# Nanobody edits against a ribonuclease P protein

The target is the ribonuclease P protein component from Armatimonadota: MKTGLTRARFEEVFSTGKRVQAKFCRLMALPGEGRVGFAVSRKVGSIARRNRVRRRLAAAVRECAEPPDRELDIVVGARPEAADADFFEIVADLKQALTKMRERWESE

The starting binder is a nanobody (VHH): QVQLVESGGGLVQPGRSLRLSCAASGYTLSRYRIAWYRQAPGKQRELVASIFATGITVYADSVKGRFTISRDNGKNTVYLQMNSLKPEDTAVYYCNVGFEKYWGQGTQVTVSS

A model of the two together, with the target as the first chain:
Amino acid sequence: MKTGLTRARFEEVFSTGKRVQAKFCRLMALPGEGRVGFAVSRKVGSIARRNRVRRRLAAAVRECAEPPDRELDIVVGARPEAADADFFEIVADLKQALTKMRERWESE
Amino acid sequence: QVQLVESGGGLVQPGRSLRLSCAASGYTLSRYRIAWYRQAPGKQRELVASIFATGITVYADSVKGRFTISRDNGKNTVYLQMNSLKPEDTAVYYCNVGFEKYWGQGTQVTVSS
């Protein structure tokens, strides 16, 4: 996946994208250029805590390896449970969510 | 049973145009995300362009502004209009339905002086 959503595109994907809910994350996606953004609520805690969660989510996305996802712009949202979750549980959760997101965009 | 047939490939000089067609039998293409991929010798298959059921289109950076994907629902056919062709566009072009479900046999495009 590419990185770096513009602020405007992030907001569009976040507000209007198709949604998948999972145990540790939520996904919003629209057809696009394969860019990924992250949403970590202030409710997770301090700036430092939110940055740590963001880094863990970014690492989890890289672990998933996703060539066909070059067609979706995706926002990965952290649920509060992600802050203290095992990394490979986050990866497994994200893999399942990404598969489900592709299914939502495969056909009408 | 779904069958996909690509056509329209050939040998052309740089700067020329080709239009590829993907026709389906047994399936209504407008209900699915349809894409063109290409594979050059020694390289991985790569996405060229896709059109989603909603009509939204996506293009690889290397072809933006030169290639256009479109759909004719009356003919149950998807097209790839390829303008300003370059030698690096040389590849076998494949039509794909869904993300990993159905593939055609491919059509060769060769761009050479």

Residues are numbered sequentially along each chain, without an antibody numbering scheme. All structures and binding effects described here are computed, not measured.

The site includes the target's helical residues Glu71, Arg102, Trp105 and Glu106, its strand residues Pro31 and Leu72, and its tail, Ser107 and Glu108. The binder's CDR1 loop runs along the tail, CDR2 covers target Pro31, and CDR3 meets target Arg102 through Glu106. Each design is made from and compared with the parent, the best design so far.

1. The edit is Arg33 to Lys, in CDR1. The arginine forms a salt bridge with target Glu71 and a backbone hydrogen bond with target Glu106. This design scores far below the parent, and no reliable binding pose emerges. Lysine keeps the charge, so arginine's longer reach and flat, hydrogen-bonding guanidinium group probably matter.

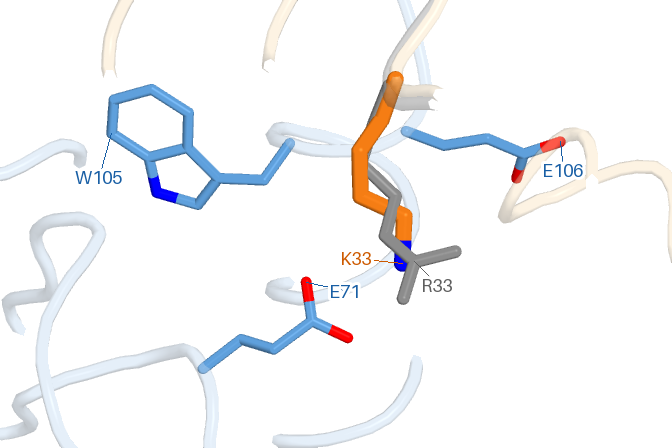
Arg33 to Lys on the parent's pose near target Glu71, Trp105 and Glu106, with the old side chain gray, the new one orange and target residues blue. Throughout, dashed lines are the polar contacts of just the one model drawn; the description keeps to bonds found in a majority of the models.

2. Arg33 to Tyr comes with Glu100 to Ala. The arginine pairs with target Glu71, while the CDR3 glutamate only grazes target Pro68 and Arg102. The design is predicted to bind far more weakly, and its placement is uncertain. Losing the salt bridge is a likely cause, though the edits are not separated.

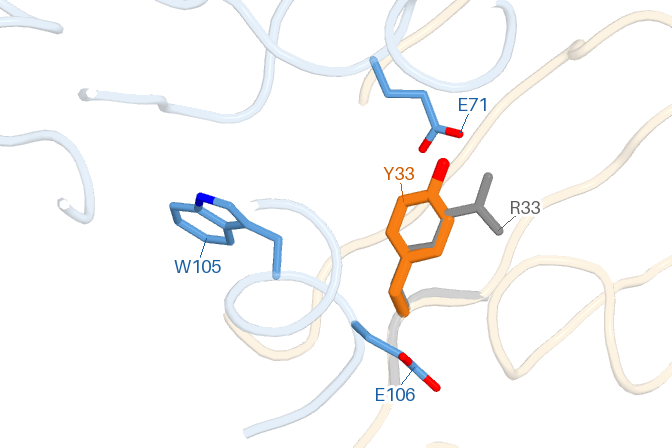
Arg33 to Tyr on the parent's pose, near target Glu71, Trp105 and Glu106.

3. The edit is Thr54 to Asn, at a CDR2 position that brushes target Trp105. The design scores above the parent and replaces it. Asparagine makes the same faint contact, so the contacts do not explain the gain. It may suit the loop's turn better than branched threonine.

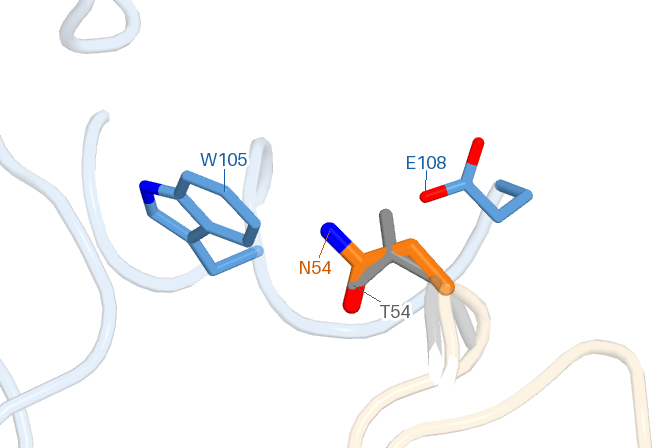
Thr54 to Asn, near target Trp105 and Glu108.

4. Val58 to Phe is paired with Gly98 to Asn. The CDR2 valine rests against target Pro31, Gly32 and Glu71, and the CDR3 glycine has a marginal contact with target Glu106. Together the edits are predicted to destabilize the complex greatly, leaving no dependable pose. A ring may be too bulky for valine's place, but either edit could be responsible.

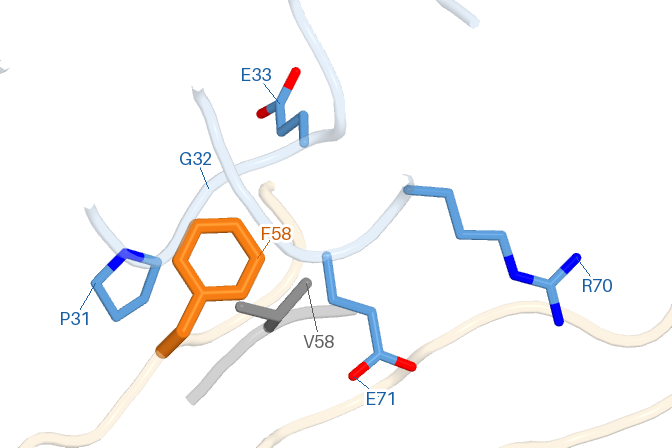
Val58 to Phe, near target Pro31, Gly32 and Glu71.

5. This design combines Tyr32 to Phe and Phe52 to Lys. The CDR1 tyrosine leans on target Ser107, and the CDR2 phenylalanine sits among target Pro31, Glu71, Leu72 and Trp105. It scores far below the parent, with no trustworthy placement. Putting a charge into a largely hydrophobic patch seems more disruptive than removing a hydroxyl, although neither edit is isolated.

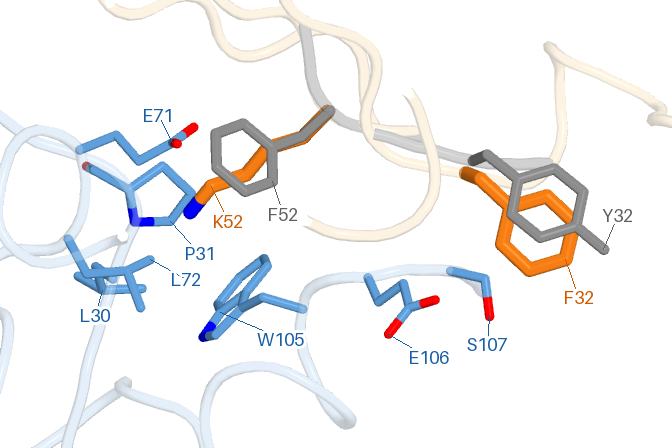
Phe52 to Lys and Tyr32 to Phe on the parent's pose, near target Pro31, Leu72, Trp105 and Ser107.

6. Arg33 to Met accompanies Phe52 to His. The arginine engages target Glu71 and Glu106, and the phenylalanine covers the patch around target Leu72. Predicted binding is much weaker, and the pose is unresolved. Methionine cannot form a salt bridge and histidine is smaller and more polar than phenylalanine, so both may contribute.

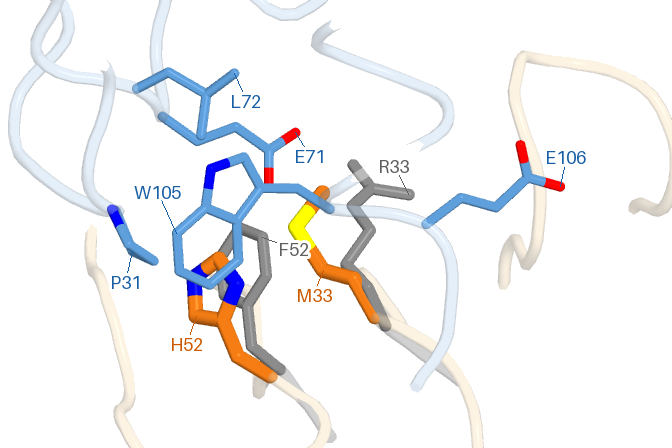
Phe52 to His and Arg33 to Met on the parent's pose, near target Pro31, Glu71, Trp105 and Glu106.

7. The edit is Ala53 to Arg, where CDR2 lies against target Glu108. The design scores below the parent. The new arginine hydrogen-bonds to the backbone of target Ser107, and binder Tyr32 and Gly98 gain contacts with target Glu106. However, binder Arg31 loses its backbone bond to target Glu108, and binder Lys101 its salt bridge to target Glu106. The long side chain probably displaces the tail.

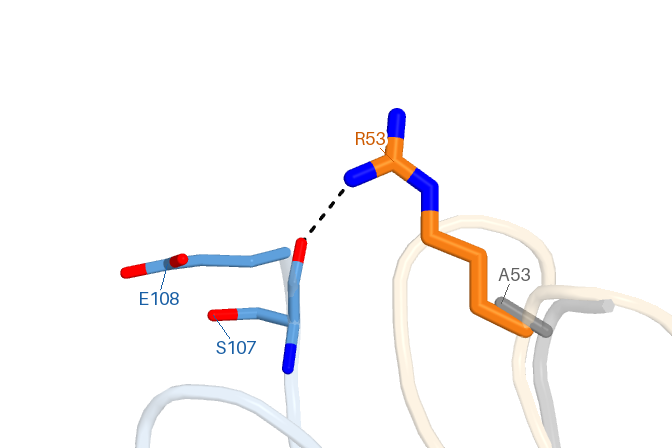
Ala53 to Arg, near target Ser107 and Glu108.

8. Ile56 to Trp joins Lys101 to Tyr. The CDR2 isoleucine contacts target Pro31, and the CDR3 lysine forms a salt bridge with target Glu106. The design is predicted to bind more weakly. Tryptophan reaches only the same proline, and tyrosine finds no lasting partner. Target Glu71 gains a hydrogen bond from binder Tyr37 but loses touch with binder Val58. The missing salt bridge may account for the decline, though the added bulk could too.

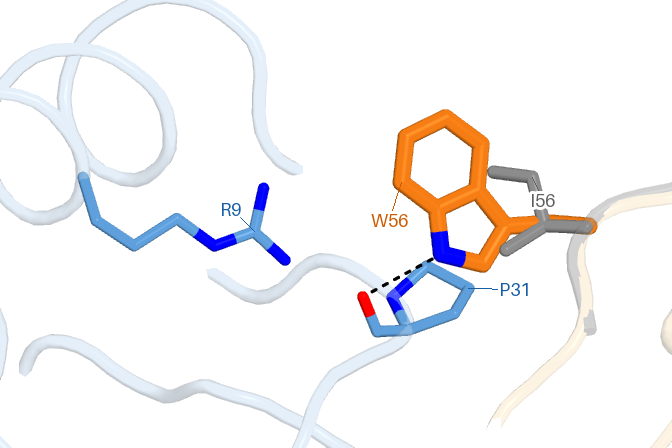
Ile56 to Trp, near target Arg9 and Pro31.

9. The edits are Phe52 to Ser and Glu100 to Asn. The phenylalanine spans target Pro31, Glu71, Leu72 and Trp105, whereas the glutamate skims target Pro67. The design scores far below the parent and cannot be placed with confidence. Small, polar serine would leave the patch uncovered, which is the likelier of the two causes.

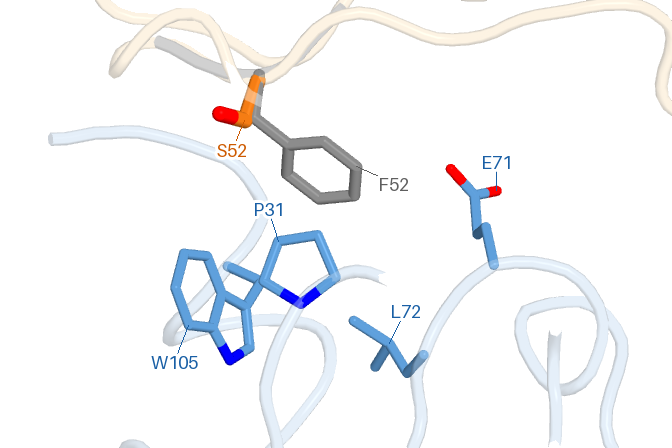
Phe52 to Ser on the parent's pose, near target Pro31, Glu71, Leu72 and Trp105.

10. The single edit Phe52 to Val changes the ring that covers this same patch. It is predicted to destabilize the complex severely. Valine still touches target Pro31 and Trp105 but no longer reaches target Glu71 or Leu72. Binder Tyr37 again bonds to target Glu71 as binder Val58 leaves it. Hydrophobic character alone is apparently insufficient, and the position seems to need the ring's size and shape.

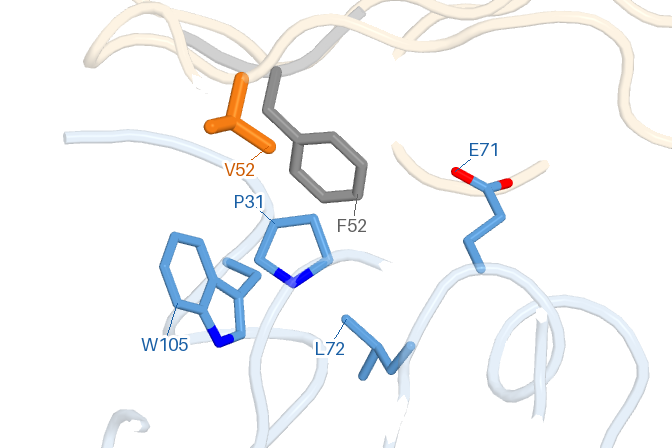
Phe52 to Val, near target Pro31, Glu71, Leu72 and Trp105.

11. Ala53 to Leu and Ile56 to Phe enlarge the side chains facing target Glu108 and Pro31, respectively. This design scores below the parent. Both contacts survive, the phenylalanine adds target Gly32, and binder Glu100 settles against target Pro68. These contacts do not explain the loss, though the larger groups may fit with some strain.

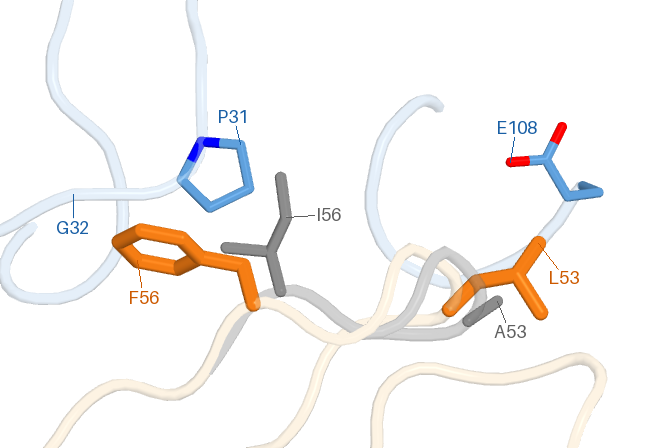
Ile56 to Phe and Ala53 to Leu, near target Pro31, Gly32 and Glu108.

12. Arg31 to Thr is combined with Phe52 to Leu. The CDR1 arginine shares a backbone hydrogen bond with target Glu108, and the phenylalanine lies over target Pro31, Leu72 and Trp105. The design is predicted to bind far more weakly, with no credible pose. Leucine may be a poor substitute for a flat ring, but the threonine's share is unknown.

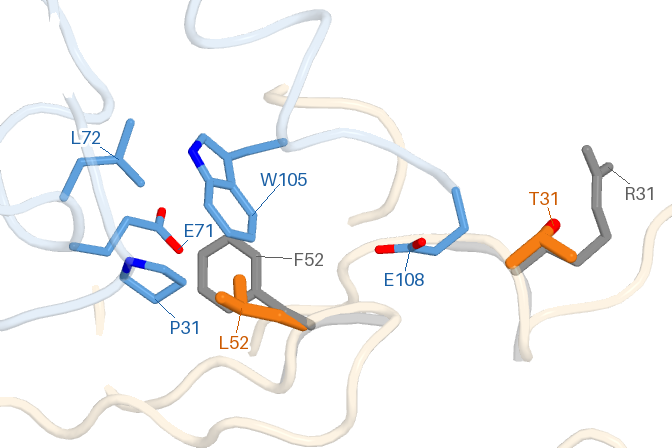
Phe52 to Leu and Arg31 to Thr on the parent's pose, near target Pro31, Leu72, Trp105 and Glu108.

13. The edit is Arg31 to Tyr, at the residue whose backbone bonds to target Glu108. The design scores far below the parent. That bond persists, so the contacts leave the drop unexplained. A positive charge beside the acidic tail may be valuable, since this arginine forms a salt bridge with target Glu108 in the starting design.

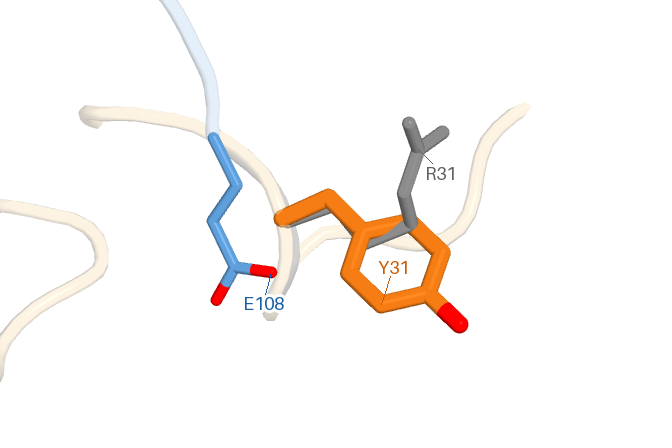
Arg31 to Tyr, beside target Glu108.

14. Thr57 to Lys comes with Gly98 to Arg. The CDR2 threonine has no consistent target contact, and the glycine just grazes target Glu106. The design is predicted to bind more tightly and becomes the parent. The new arginine lies along target Glu106 and forms a salt bridge with it, while the lysine finds no stable partner. Binder Tyr37 bonds to target Glu71, binder Val58 leaves that residue, and binder Glu100 approaches the like-charged target Glu66. The salt bridge is a plausible source of the gain, though neither edit is tried alone.

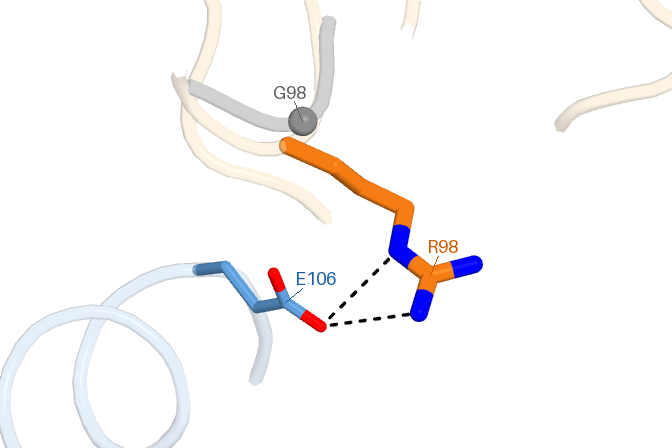
Gly98 to Arg, beside target Glu106.

15. The edits are Arg33 to His and Ala53 to His. The arginine holds target Glu71 and Glu106, and the alanine abuts target Glu108. They are predicted to destabilize the complex greatly, and no convincing pose remains. Histidine is short and mostly neutral, so it probably cannot replace the arginine, and it may also crowd the tail at position 53.

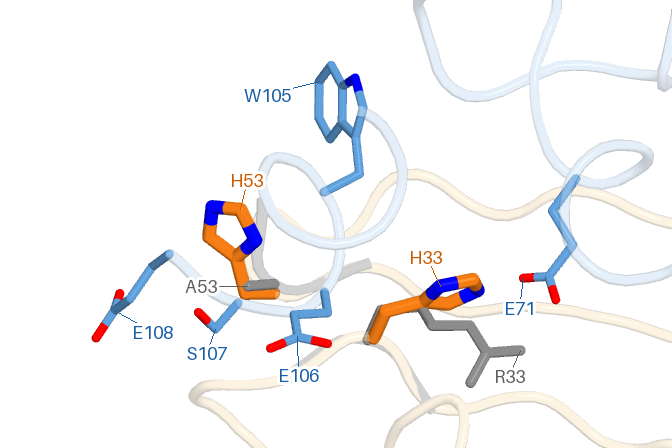
Arg33 to His and Ala53 to His on the parent's pose, near target Glu71, Glu106 and Glu108.

16. Val58 to Tyr alters a side chain resting on target Pro31 and Gly32. The design scores far below the parent. Tyrosine keeps those contacts, and binder Tyr27, Tyr32 and Tyr37 gain others with target Glu106 or Glu71. Yet binder Phe52 loses target Leu72, binder Ile56 loses target Pro31, and binder Arg31 loses its backbone bond to target Glu108. The ring probably shifts the whole binder, which would also fit design 4.

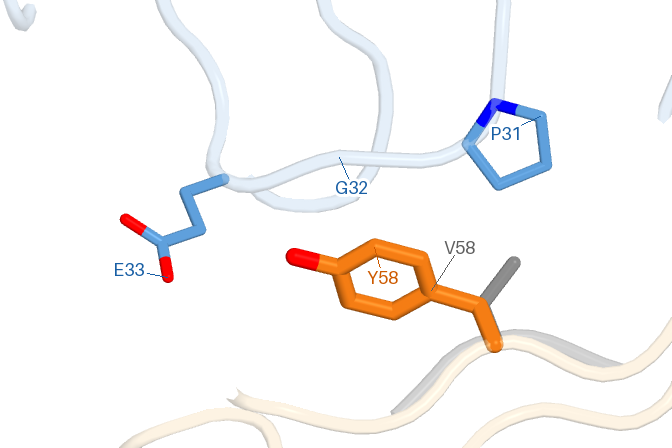
Val58 to Tyr, with the parent laid onto the new pose, near target Pro31, Gly32 and Glu33.

17. The edit is Phe99 to Asp, replacing a CDR3 ring that contacts target Pro68, Glu71, Arg102, Trp105 and Glu106. Predicted binding is weaker. Aspartate keeps no lasting contact, and binder Tyr37 and Ala53 lose theirs, although binder Val58 regains target Glu71 and binder Glu100 leaves target Glu66. A short acid probably neither fills this space nor suits the neighboring glutamates.

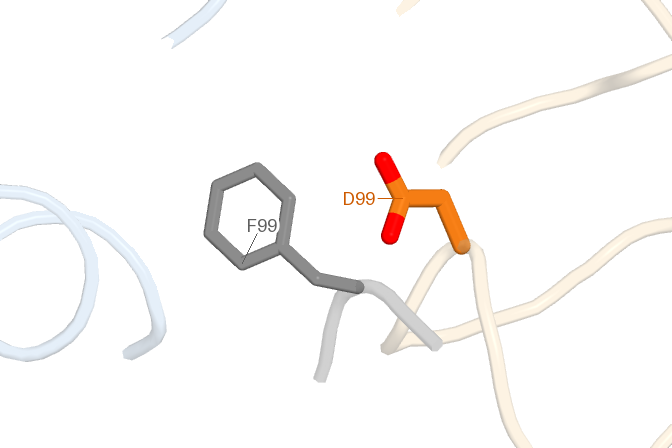
Phe99 to Asp, with the parent laid onto the new pose and no target residue close enough to draw.

18. Ile34 to Thr changes a CDR1 residue with no persistent target contact. The design scores above the parent and takes its place. Threonine also stays clear of the target, but binder Phe99 gains a backbone hydrogen bond to target Glu106, and binder Glu100 moves away from target Glu66. The effect is presumably indirect, perhaps through internal packing that repositions CDR3.

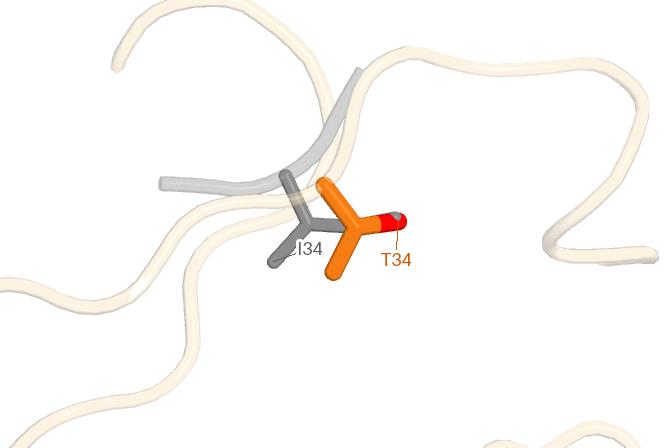
Ile34 to Thr, with no target residue close enough to draw.

19. The edit is Asn54 to Leu, at the position lightly touching target Trp105. It is predicted to destabilize the complex. Leucine makes no steady contact, binder Phe99 loses its backbone bond to target Glu106, and binder Glu100 returns toward target Glu66. With asparagine ahead of both threonine and leucine, loop shape may matter more here than hydrophobic contact.

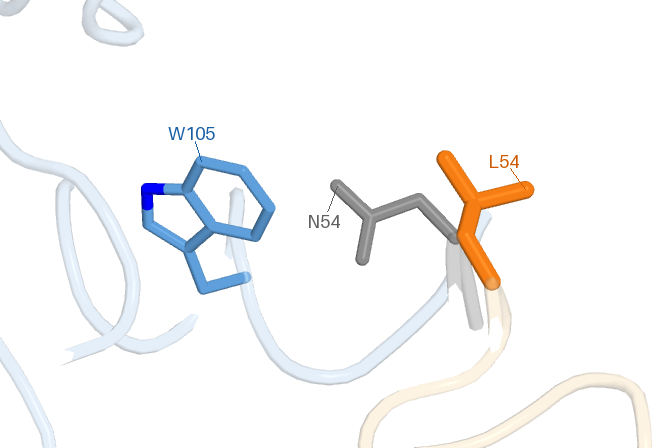
Asn54 to Leu, near target Trp105.

The best design overall is design 18, which carries Ile34 to Thr, Thr54 to Asn, Thr57 to Lys and Gly98 to Arg. It scores far above the starting nanobody, and its interface is predicted with confidence.

Its sequence is: QVQLVESGGGLVQPGRSLRLSCAASGYTLSRYRTAWYRQAPGKQRELVASIFANGIKVYADSVKGRFTISRDNGKNTVYLQMNSLKPEDTAVYYCNVRFEKYWGQGTQVTVSS

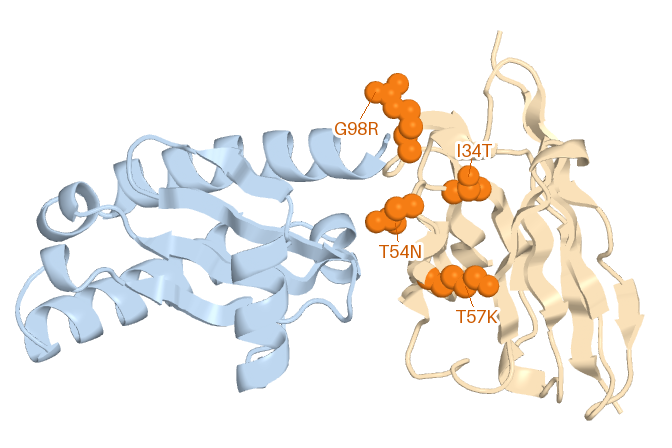
The final complex, with the target pale blue, the binder pale orange and side chains that differ from the start as orange spheres.

The predictions favor a binder that sets positive charges against this target's glutamates and aromatic rings on either side of its Trp105. Binder Arg33 pairs with target Glu71, and even lysine is a poor substitute. Binder Arg31 meets target Glu108, and binder Arg98, introduced alongside Lys57, meets target Glu106. Binder Phe52 covers target Pro31, Leu72 and Trp105, while binder Phe99 lies against target Pro68, Arg102 and Trp105. Backbone hydrogen bonds secure the tail, binder Tyr37 and Ser50 bond to target Glu71, and the framework's Asp61 and Lys64 pair with target Lys2 and Glu33.

Around these contacts, the predictions favor modest side chains on the binder: Ala53, Val58 and, on evidence from paired edits only, Ile56. Asn54 and Thr34 are preferred too, probably for their effects on loop shape. The changes to avoid are replacing the binder's arginines at 31 and 33, shrinking its ring at 52, putting an acid at 99, and adding bulk at 53 or 58.